The target is a PilZ domain-containing protein from unclassified Candidatus Omnitrophota.

Target sequence: MWAGIDRRKFPRVNYKCLIYIKTKDSAKTISTDTENIGVGGICVILDEDLGLFRGVNVELSVGEGENSSIKCSGTVVWVVKKRPVRERTAMRYDTGIEFVDIAPEGKEIISEIVENQLKQTDL

Starting binder: NRRKEEVKRIAREINEEASEGGLEGVSQDFLWFMYYLFKLAMEGDFERAEELMREYYDELSEDEKKVLDRMMELFRELQ

Modelled complex:
Amino acid sequence: MWAGIDRRKFPRVNYKCLIYIKTKDSAKTISTDTENIGVGGICVILDEDLGLFRGVNVELSVGEGENSSIKCSGTVVWVVKKRPVRERTAMRYDTGIEFVDIAPEGKEIISEIVENQLKQTDL
Amino acid sequence: NRRKEEVKRIAREINEEASEGGLEGVSQDFLWFMYYLFKLAMEGDFERAEELMREYYDELSEDEKKVLDRMMELFRELQ
Repeated sequence: MWAGIDRRKFPRVNYKCLIYIKTKDSAKTISTDTENIGVGGICVILDEDLGLFRGVNVELSVGEGENSSIKCSGTVVWVVKKRPVRERTAMRYDTGIEFVDIAPEGKEIISEIVENQLKQTDL
Repeated sequence: NRRKEEVKRIAREINEEASEGGLEGVSQDFLWFMYYLFKLAMEGDFERAEELMREYYDELSEDEKKVLDRMMELFRELQ
């Protein structure tokens, strides 16, 4: 499966949902919103550098209702440090996390979100 | 695996160059593509990585081409 540059085959959408990120080698849990999502992974903006290639566990809250979450492993695959928008704000780290071992049900949920978002924005 | 660690070292070097302004001029789609190339290289599939680089090269911005050229140079030093 190819991921990345060809959005026609592997689309990504600017969809905000709550995500919990826990690194596998620490007890730290980060809670934030995604910046974008695709079937292969997500982008978030963090105030710390998690570290390239670091393993994480992620939980995405992708809808309303009791069982609207996706849990899987992930890997930090790129980190880009950005200047703060304002002088006194924290440093921003645009962070890409690839899903690892995401279940077929989770993939289907994300695919439906992506398809629905593309219909709304392409109109 | 020694190859995996060398590719990770290269990836960190390029990512740090990005923090100094290198990758800020590249698209997020390119960042995902670049990771996929590192993944292939870590598996030792440099032939597939080079094939993809050639396939998409003309679609890249000038800044993205510079990064890819740098990456290709570093990969060839491993081989």

All structures and binding effects here are computed estimates, and none has been tested by experiment.

The first mutant is K8M+A11V+N15V+D29M. In the starting design, our baseline, K8 and A11 rest against target F53, N15 hydrogen-bonds to the backbone of target V79, and D29 contacts target I5 and forms a salt bridge with R7. Binding is predicted to worsen. The F53 contacts survive, but the binder shifts and M29 moves to target W2, D6 and R12. The nonpolar replacements lose both the hydrogen bond and the salt bridge, a plausible cost.

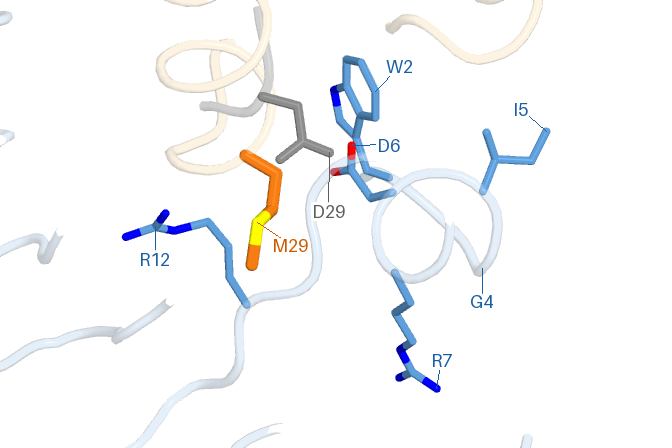
D29M near target W2, D6, R7 and R12, with the old side chain gray, the new one orange and target residues blue. Each close-up shows one of several predicted models, with close polar atoms joined by dashes; the text goes by what most predictions agree on, which may be fewer bonds.

Q28Y+W32E alters the binder's second helix. Q28 hydrogen-bonds to target N36 and touches C43 and W78, while W32 nestles among target G4, R12, G41, V77, W78 and G96 through E98. The pair likely disfavors complex formation strongly. Y28 trades N36 for target D94, and E32 makes only a salt bridge to target R12, probably poor compensation for a large ring's packing.

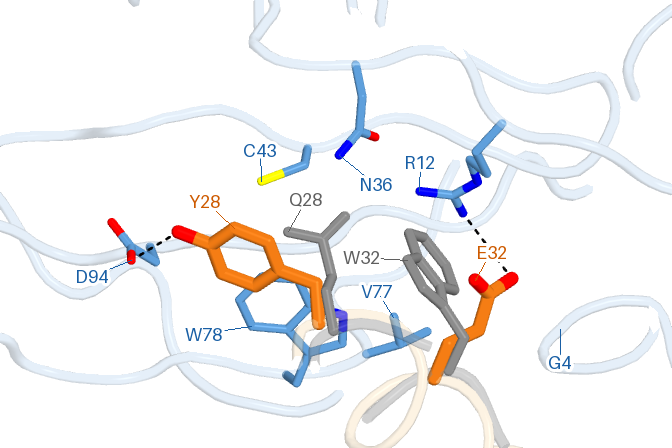
W32E and Q28Y near target R12, N36, W78 and D94.

E24Q+D29Q+Y35V+L52E changes two noncontacting binder residues, E24 and L52, along with D29, the partner of target R7, and Y35, which touches target F53 and V77 and hydrogen-bonds to E98. Predicted affinity stays about where it was. The binder repositions, with Q29 against target W2 and D6, V35 against V77 and W78, and E52 paired with target K9. These gains may offset the lost polar bonds.

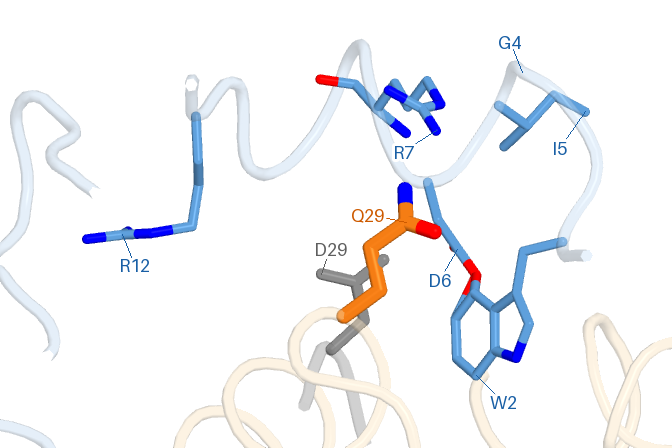
D29Q near target W2, D6 and R7.

In R12Y+D29W+W32D+K39Y, the binder gives up R12, which touches target L52, the nestled W32, and D29 and K39, which pair with target R7 and E98. On this prediction, binding would be much weaker. Y12 hydrogen-bonds to target L52's backbone and D32 bonds to target R12 and W78, but the tryptophan's packing and both original salt bridges vanish, probably outweighing those gains.

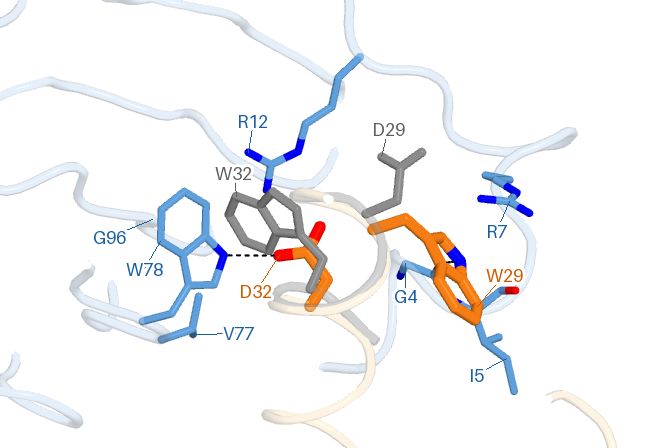
W32D and D29W near target R7, R12 and W78.

K8R+R12S+Y56R+L60D replaces binder K8 and R12, which touch target F53 and L52, and Y56 and L60, which respectively contact and graze target I5. This mutant is expected to stick less well than the baseline. R8 keeps F53, but S12 hardly reaches target L52, and R56 and D60 find no partner. Less cover for hydrophobic target residues may be responsible.

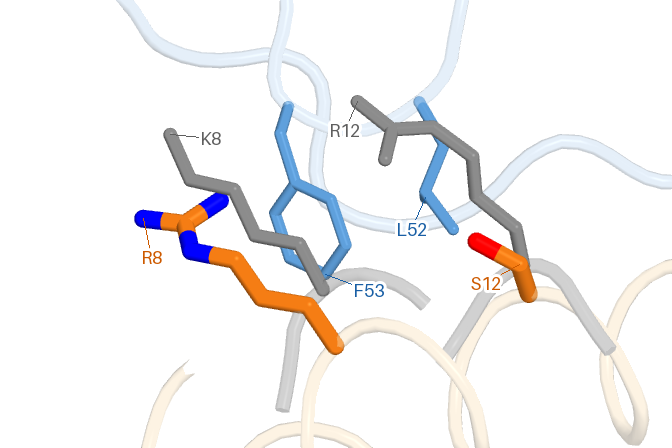
R12S and K8R beside target L52 and F53.

K8S+N15S+L31Q+Y35H changes K8 at target F53, N15 at the V79 backbone, L31 against W78 and V80, and Y35 at F53, V77 and E98. The combination is modeled as roughly affinity-neutral. Most contacts survive: S15 keeps the backbone hydrogen bond, Q31 spans both of leucine's partners, and H35 loses F53 but still bonds to E98. Different side chains can apparently do the same jobs.

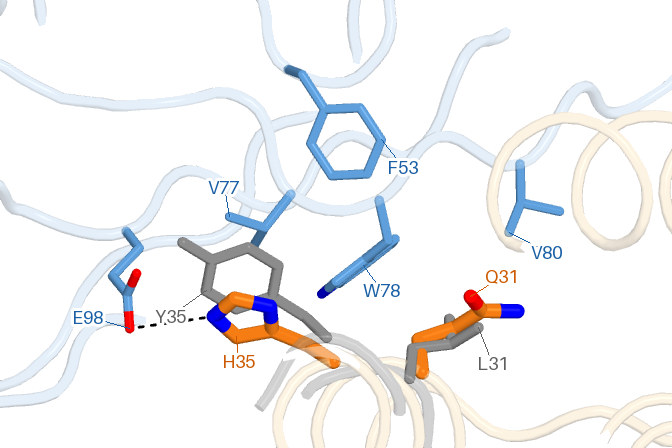
Y35H and L31Q near target V77, W78, V80 and E98.

D29T+W32S puts small hydroxyl-bearing residues in place of the aspartate paired with target R7 and the tryptophan beside target V77 and W78. Predicted binding worsens sharply. T29 touches R7 without a salt bridge, S32 only brushes the target, and binder Y35 loses its bond to target E98. Serine probably leaves the tryptophan's pocket mostly empty.

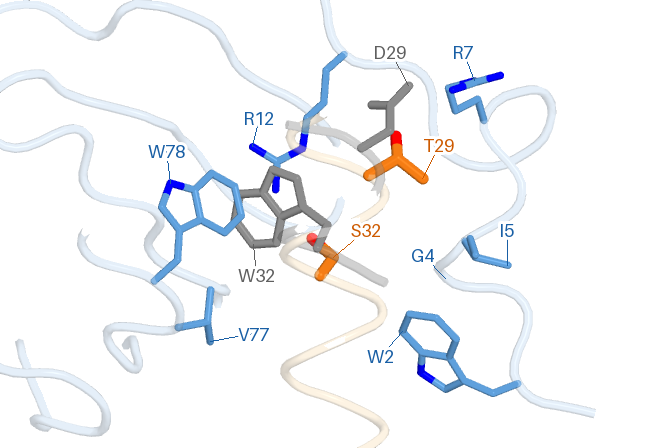
W32S and D29T near target R7, R12 and W78.

R12L+W32Q changes the binder's contact with target L52 and, again, the pocket-filling tryptophan. It likely disfavors complex formation. L12 preserves its contact, but Q32 offers only a hydrogen bond to target R12, and binder K39 loses its salt bridge. The drop is smaller than in the earlier W32 mutants, though missing ring contacts remain the probable cause.

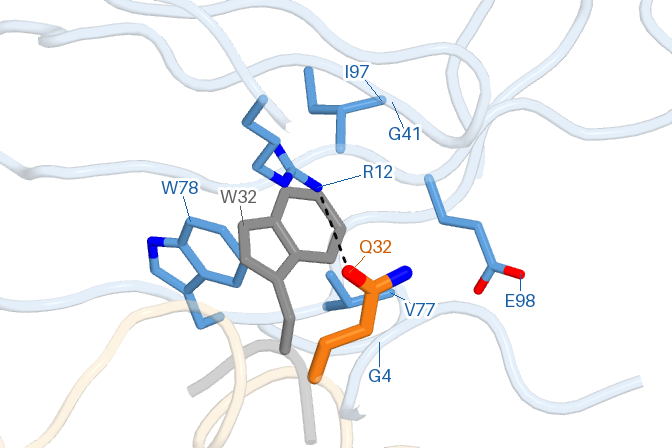
W32Q near target R12, V77 and W78.

Y36F+L78V alters binder Y36, which lies against target W2, and binder L78, which is away from the interface. Computed affinity is essentially unchanged. F36 still meets W2 and V78 contacts nothing on the target, suggesting that the tyrosine hydroxyl is dispensable.

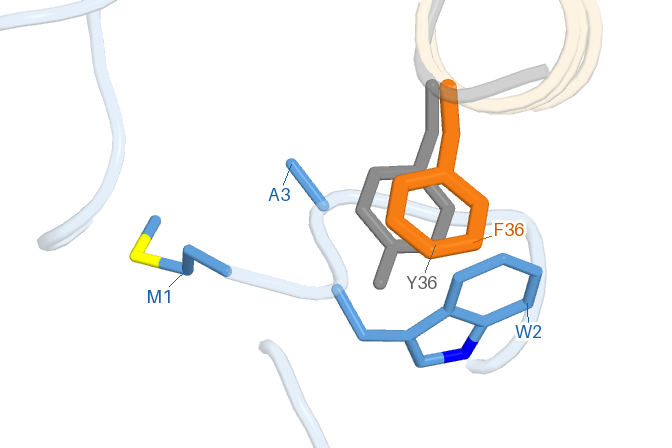
Y36F beside target M1, W2 and A3.

K8H+R12Q+N15I+Y36R replaces the binder residues facing target F53, L52, the V79 backbone and W2, respectively. On this prediction, binding would be weaker. H8 and Q12 keep their partners, and H8 adds a hydrogen bond to target L52's backbone, but R36 leaves W2. Like valine earlier, I15 has no polar side-chain group to bond with V79, which may contribute.

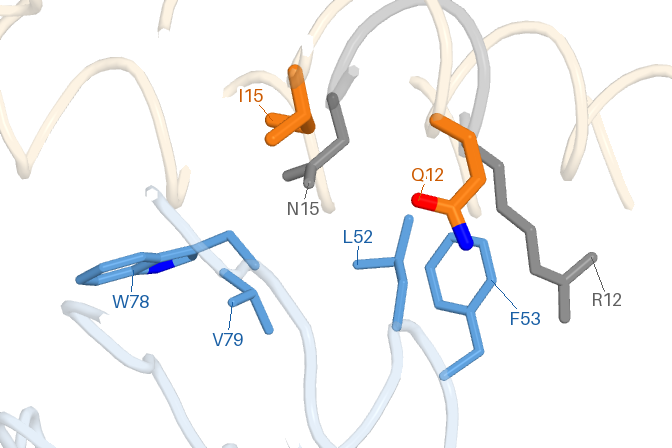
N15I and R12Q near target L52, F53 and V79.

R12Q+L31V+L52S+Y56Q changes binder R12 at target L52, L31 at target W78 and V80, Y56 at target I5, and the binder's own noncontacting L52. The mutant is predicted to hold the target less well than the baseline. Q12 keeps its contact, but V31 loses V80 and Q56 loses I5. The binder resettles, with Q28 and W32 leaving target W78, and new contacts elsewhere apparently fail to compensate.

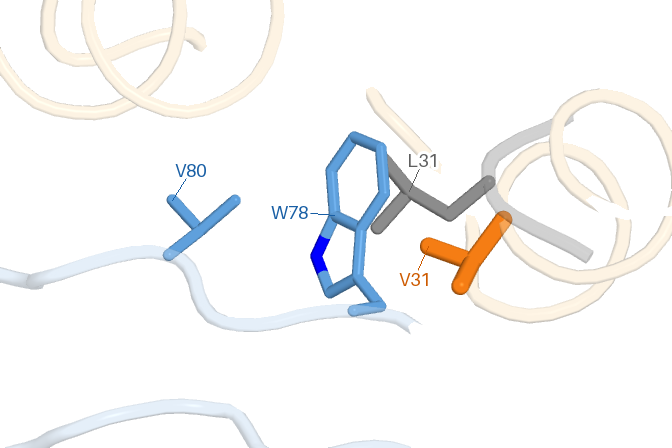
L31V beside target W78 and V80.

D29P+L31A replaces the partner of target R7 and the leucine spanning target W78 and V80. The modeled change reduces affinity. P29 makes no lasting contact and A31 reaches only W78. Alanine, like valine, seems too short to span both, and proline may also disturb the helix.

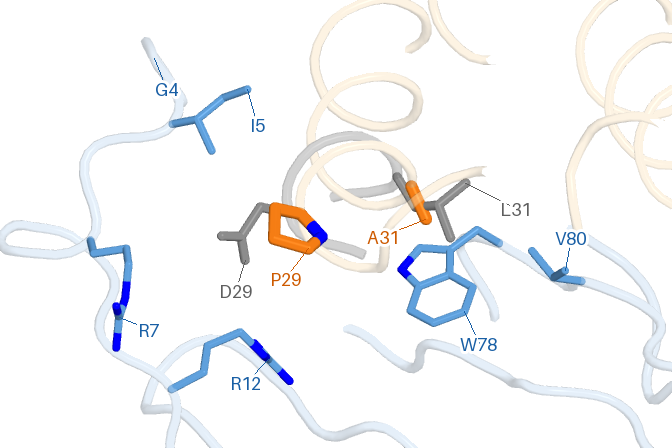
D29P and L31A near target R7, W78 and V80.

F33W+Y35H exchanges two rings: F33 touches target I5, and Y35 touches target F53 and V77 while bonding to E98. Predicted binding improves, and this mutant becomes the baseline. W33 keeps I5, and H35 keeps V77 and the E98 bond. The larger ring may cover I5 better, but the contacts show no clear gain, and neither mutation can be credited alone.

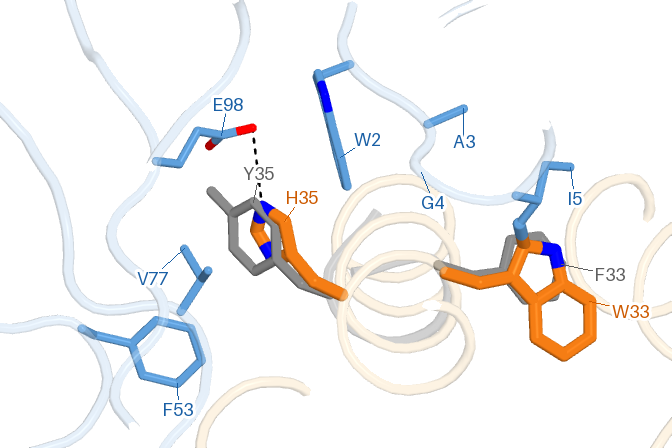
Y35H and F33W near target I5, F53, V77 and E98.

On this new baseline, R12P+D29E+L31H+Y56W changes the binder residues at target L52, R7, W78 with V80, and I5, respectively. It likely disfavors complex formation. P12 and H31 keep their contacts, but E29 loses the salt bridge despite retaining the charge. W56 moves to target R8, and binder Y36 replaces W33 at I5. The lost bridge and a proline within the first helix are both plausible costs.

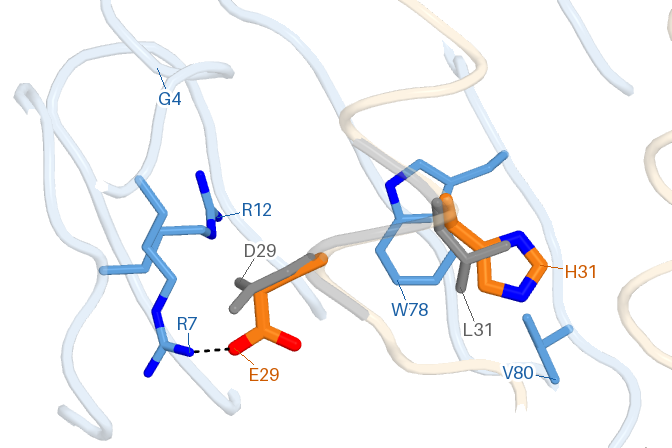
D29E and L31H near target R7, W78 and V80.

W32M+Y36L replaces the pocket tryptophan and Y36, which now touches target A3, with nonaromatic hydrophobic residues. Computed affinity falls steeply. The binder shifts, L36 meets target I5, and M32 retains only target R12 and W78. Hydrophobicity alone seems insufficient at position 32, where the pocket probably needs a broad, flat ring.

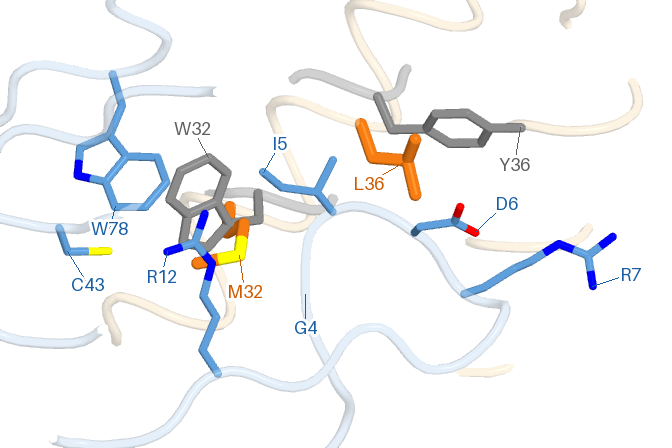
W32M and Y36L near target I5, R12 and W78.

D29V+Y56G removes the charge paired with target R7 and the ring against target I5. On this prediction, binding would be weaker. Neither replacement holds a contact, and as the binder moves, W32 gains target C43 but loses G96 and I97. Losing both holds on the target's N-terminal loop region may be the cause, and glycine could also loosen the third helix.

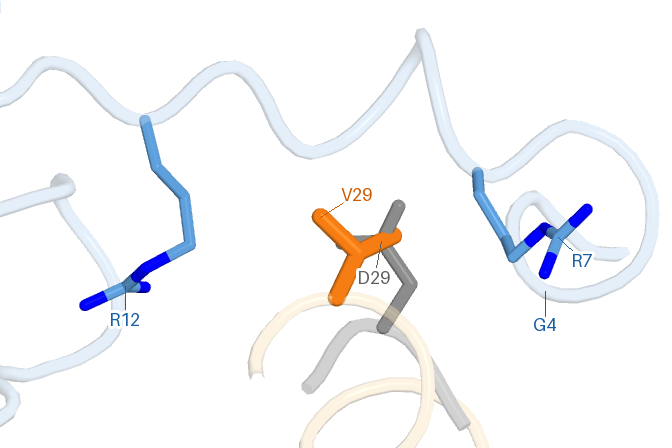
D29V near target G4, R7 and R12.

R12I+S19N+Q28E+M72R changes binder R12 at target L52, S19 at target K81, Q28 at target N36, C43 and W78, and the noncontacting M72. The mutant is expected to stick better than the baseline and takes its place. I12 covers both target L52 and F53, and N19 hydrogen-bonds to the backbone of target V79 and K81. E28 keeps glutamine's contacts and adds a salt bridge to target R12. R72 stays off the interface, while binder W33 gains target W2. Any of these additions could help.

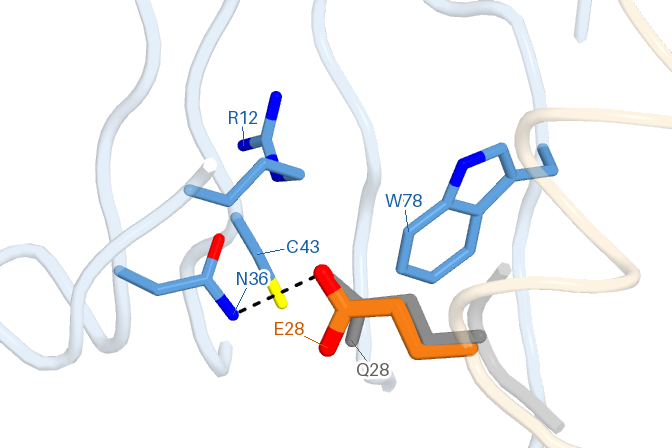
Q28E among target R12, N36, C43 and W78.

N15P+D29E, made on that baseline, replaces N15, which touches target L52 and bonds to the V79 backbone, and D29, which touches target A3 and pairs with R7. The modeled change greatly reduces affinity. P15 loses contact, and binder N19 loses its backbone bonds too, suggesting that proline distorts the first helix. E29 again touches R7 without forming the salt bridge.

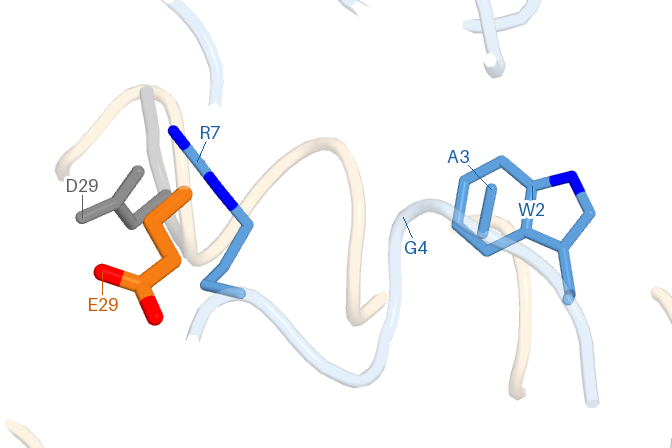
D29E near target W2, A3 and R7.

K8E+N19L+E20N+F30H changes K8 at target F53, N19 at the V79 and K81 backbone, and E20 and F30, which skim target R83 and W2. Predicted binding worsens. E8 and H30 keep similar contacts, while N20 has none. L19 still touches K81, but its side chain cannot hydrogen-bond, the likeliest explanation for the decline.

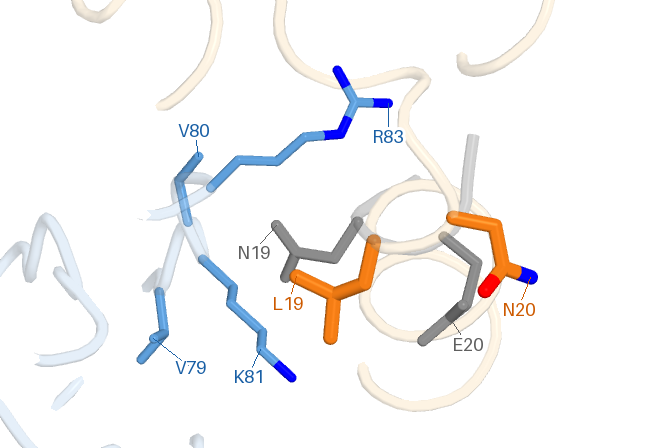
N19L and E20N near target V79, V80, K81 and R83.

The best design is therefore R12I+S19N+Q28E+F33W+Y35H+M72R, predicted to bind far better than the start, with a confidently modeled interface.

Final sequence: NRRKEEVKRIAIEINEEANEGGLEGVSEDFLWWMHYLFKLAMEGDFERAEELMREYYDELSEDEKKVLDRMRELFRELQ

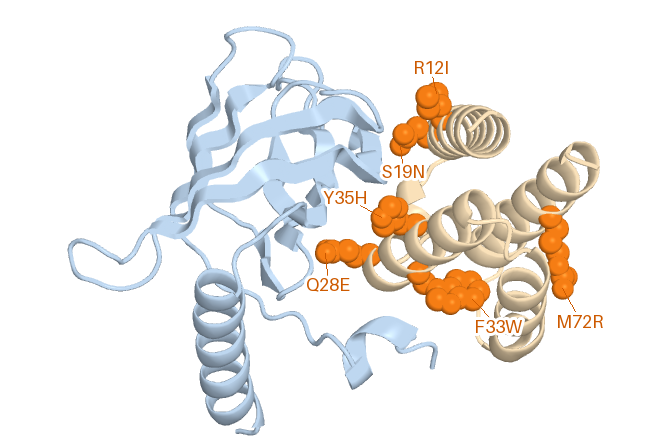
The final complex, with the target pale blue, the binder pale orange and side chains that differ from the start as orange spheres.

The predictions favor, above all, tryptophan at binder position 32, in the pocket around target R12, G41, V77, W78 and G96. Every mutant replacing it fares worse, although each also carries other mutations. Around it, they favor glutamate at 28 for target R12 and N36, a side chain such as leucine at 31 that spans target W78 and V80, and histidine at 35 and lysine at 39 for target E98. Aspartate at 29 suits target R7, though one repositioned mutant manages without it.

On the first helix, the predictions favor hydrogen-bonding side chains at 15 and 19 for the backbone of target V79 and K81, and isoleucine at 12 over target L52 and F53. Near target W2 and I5, they favor tryptophan at 33, an aromatic ring at 36 and tyrosine at 56. They argue against prolines in the contacting helices, nonpolar residues at 15 and 19, short side chains at 31, and trading the W32 ring for a polar bond.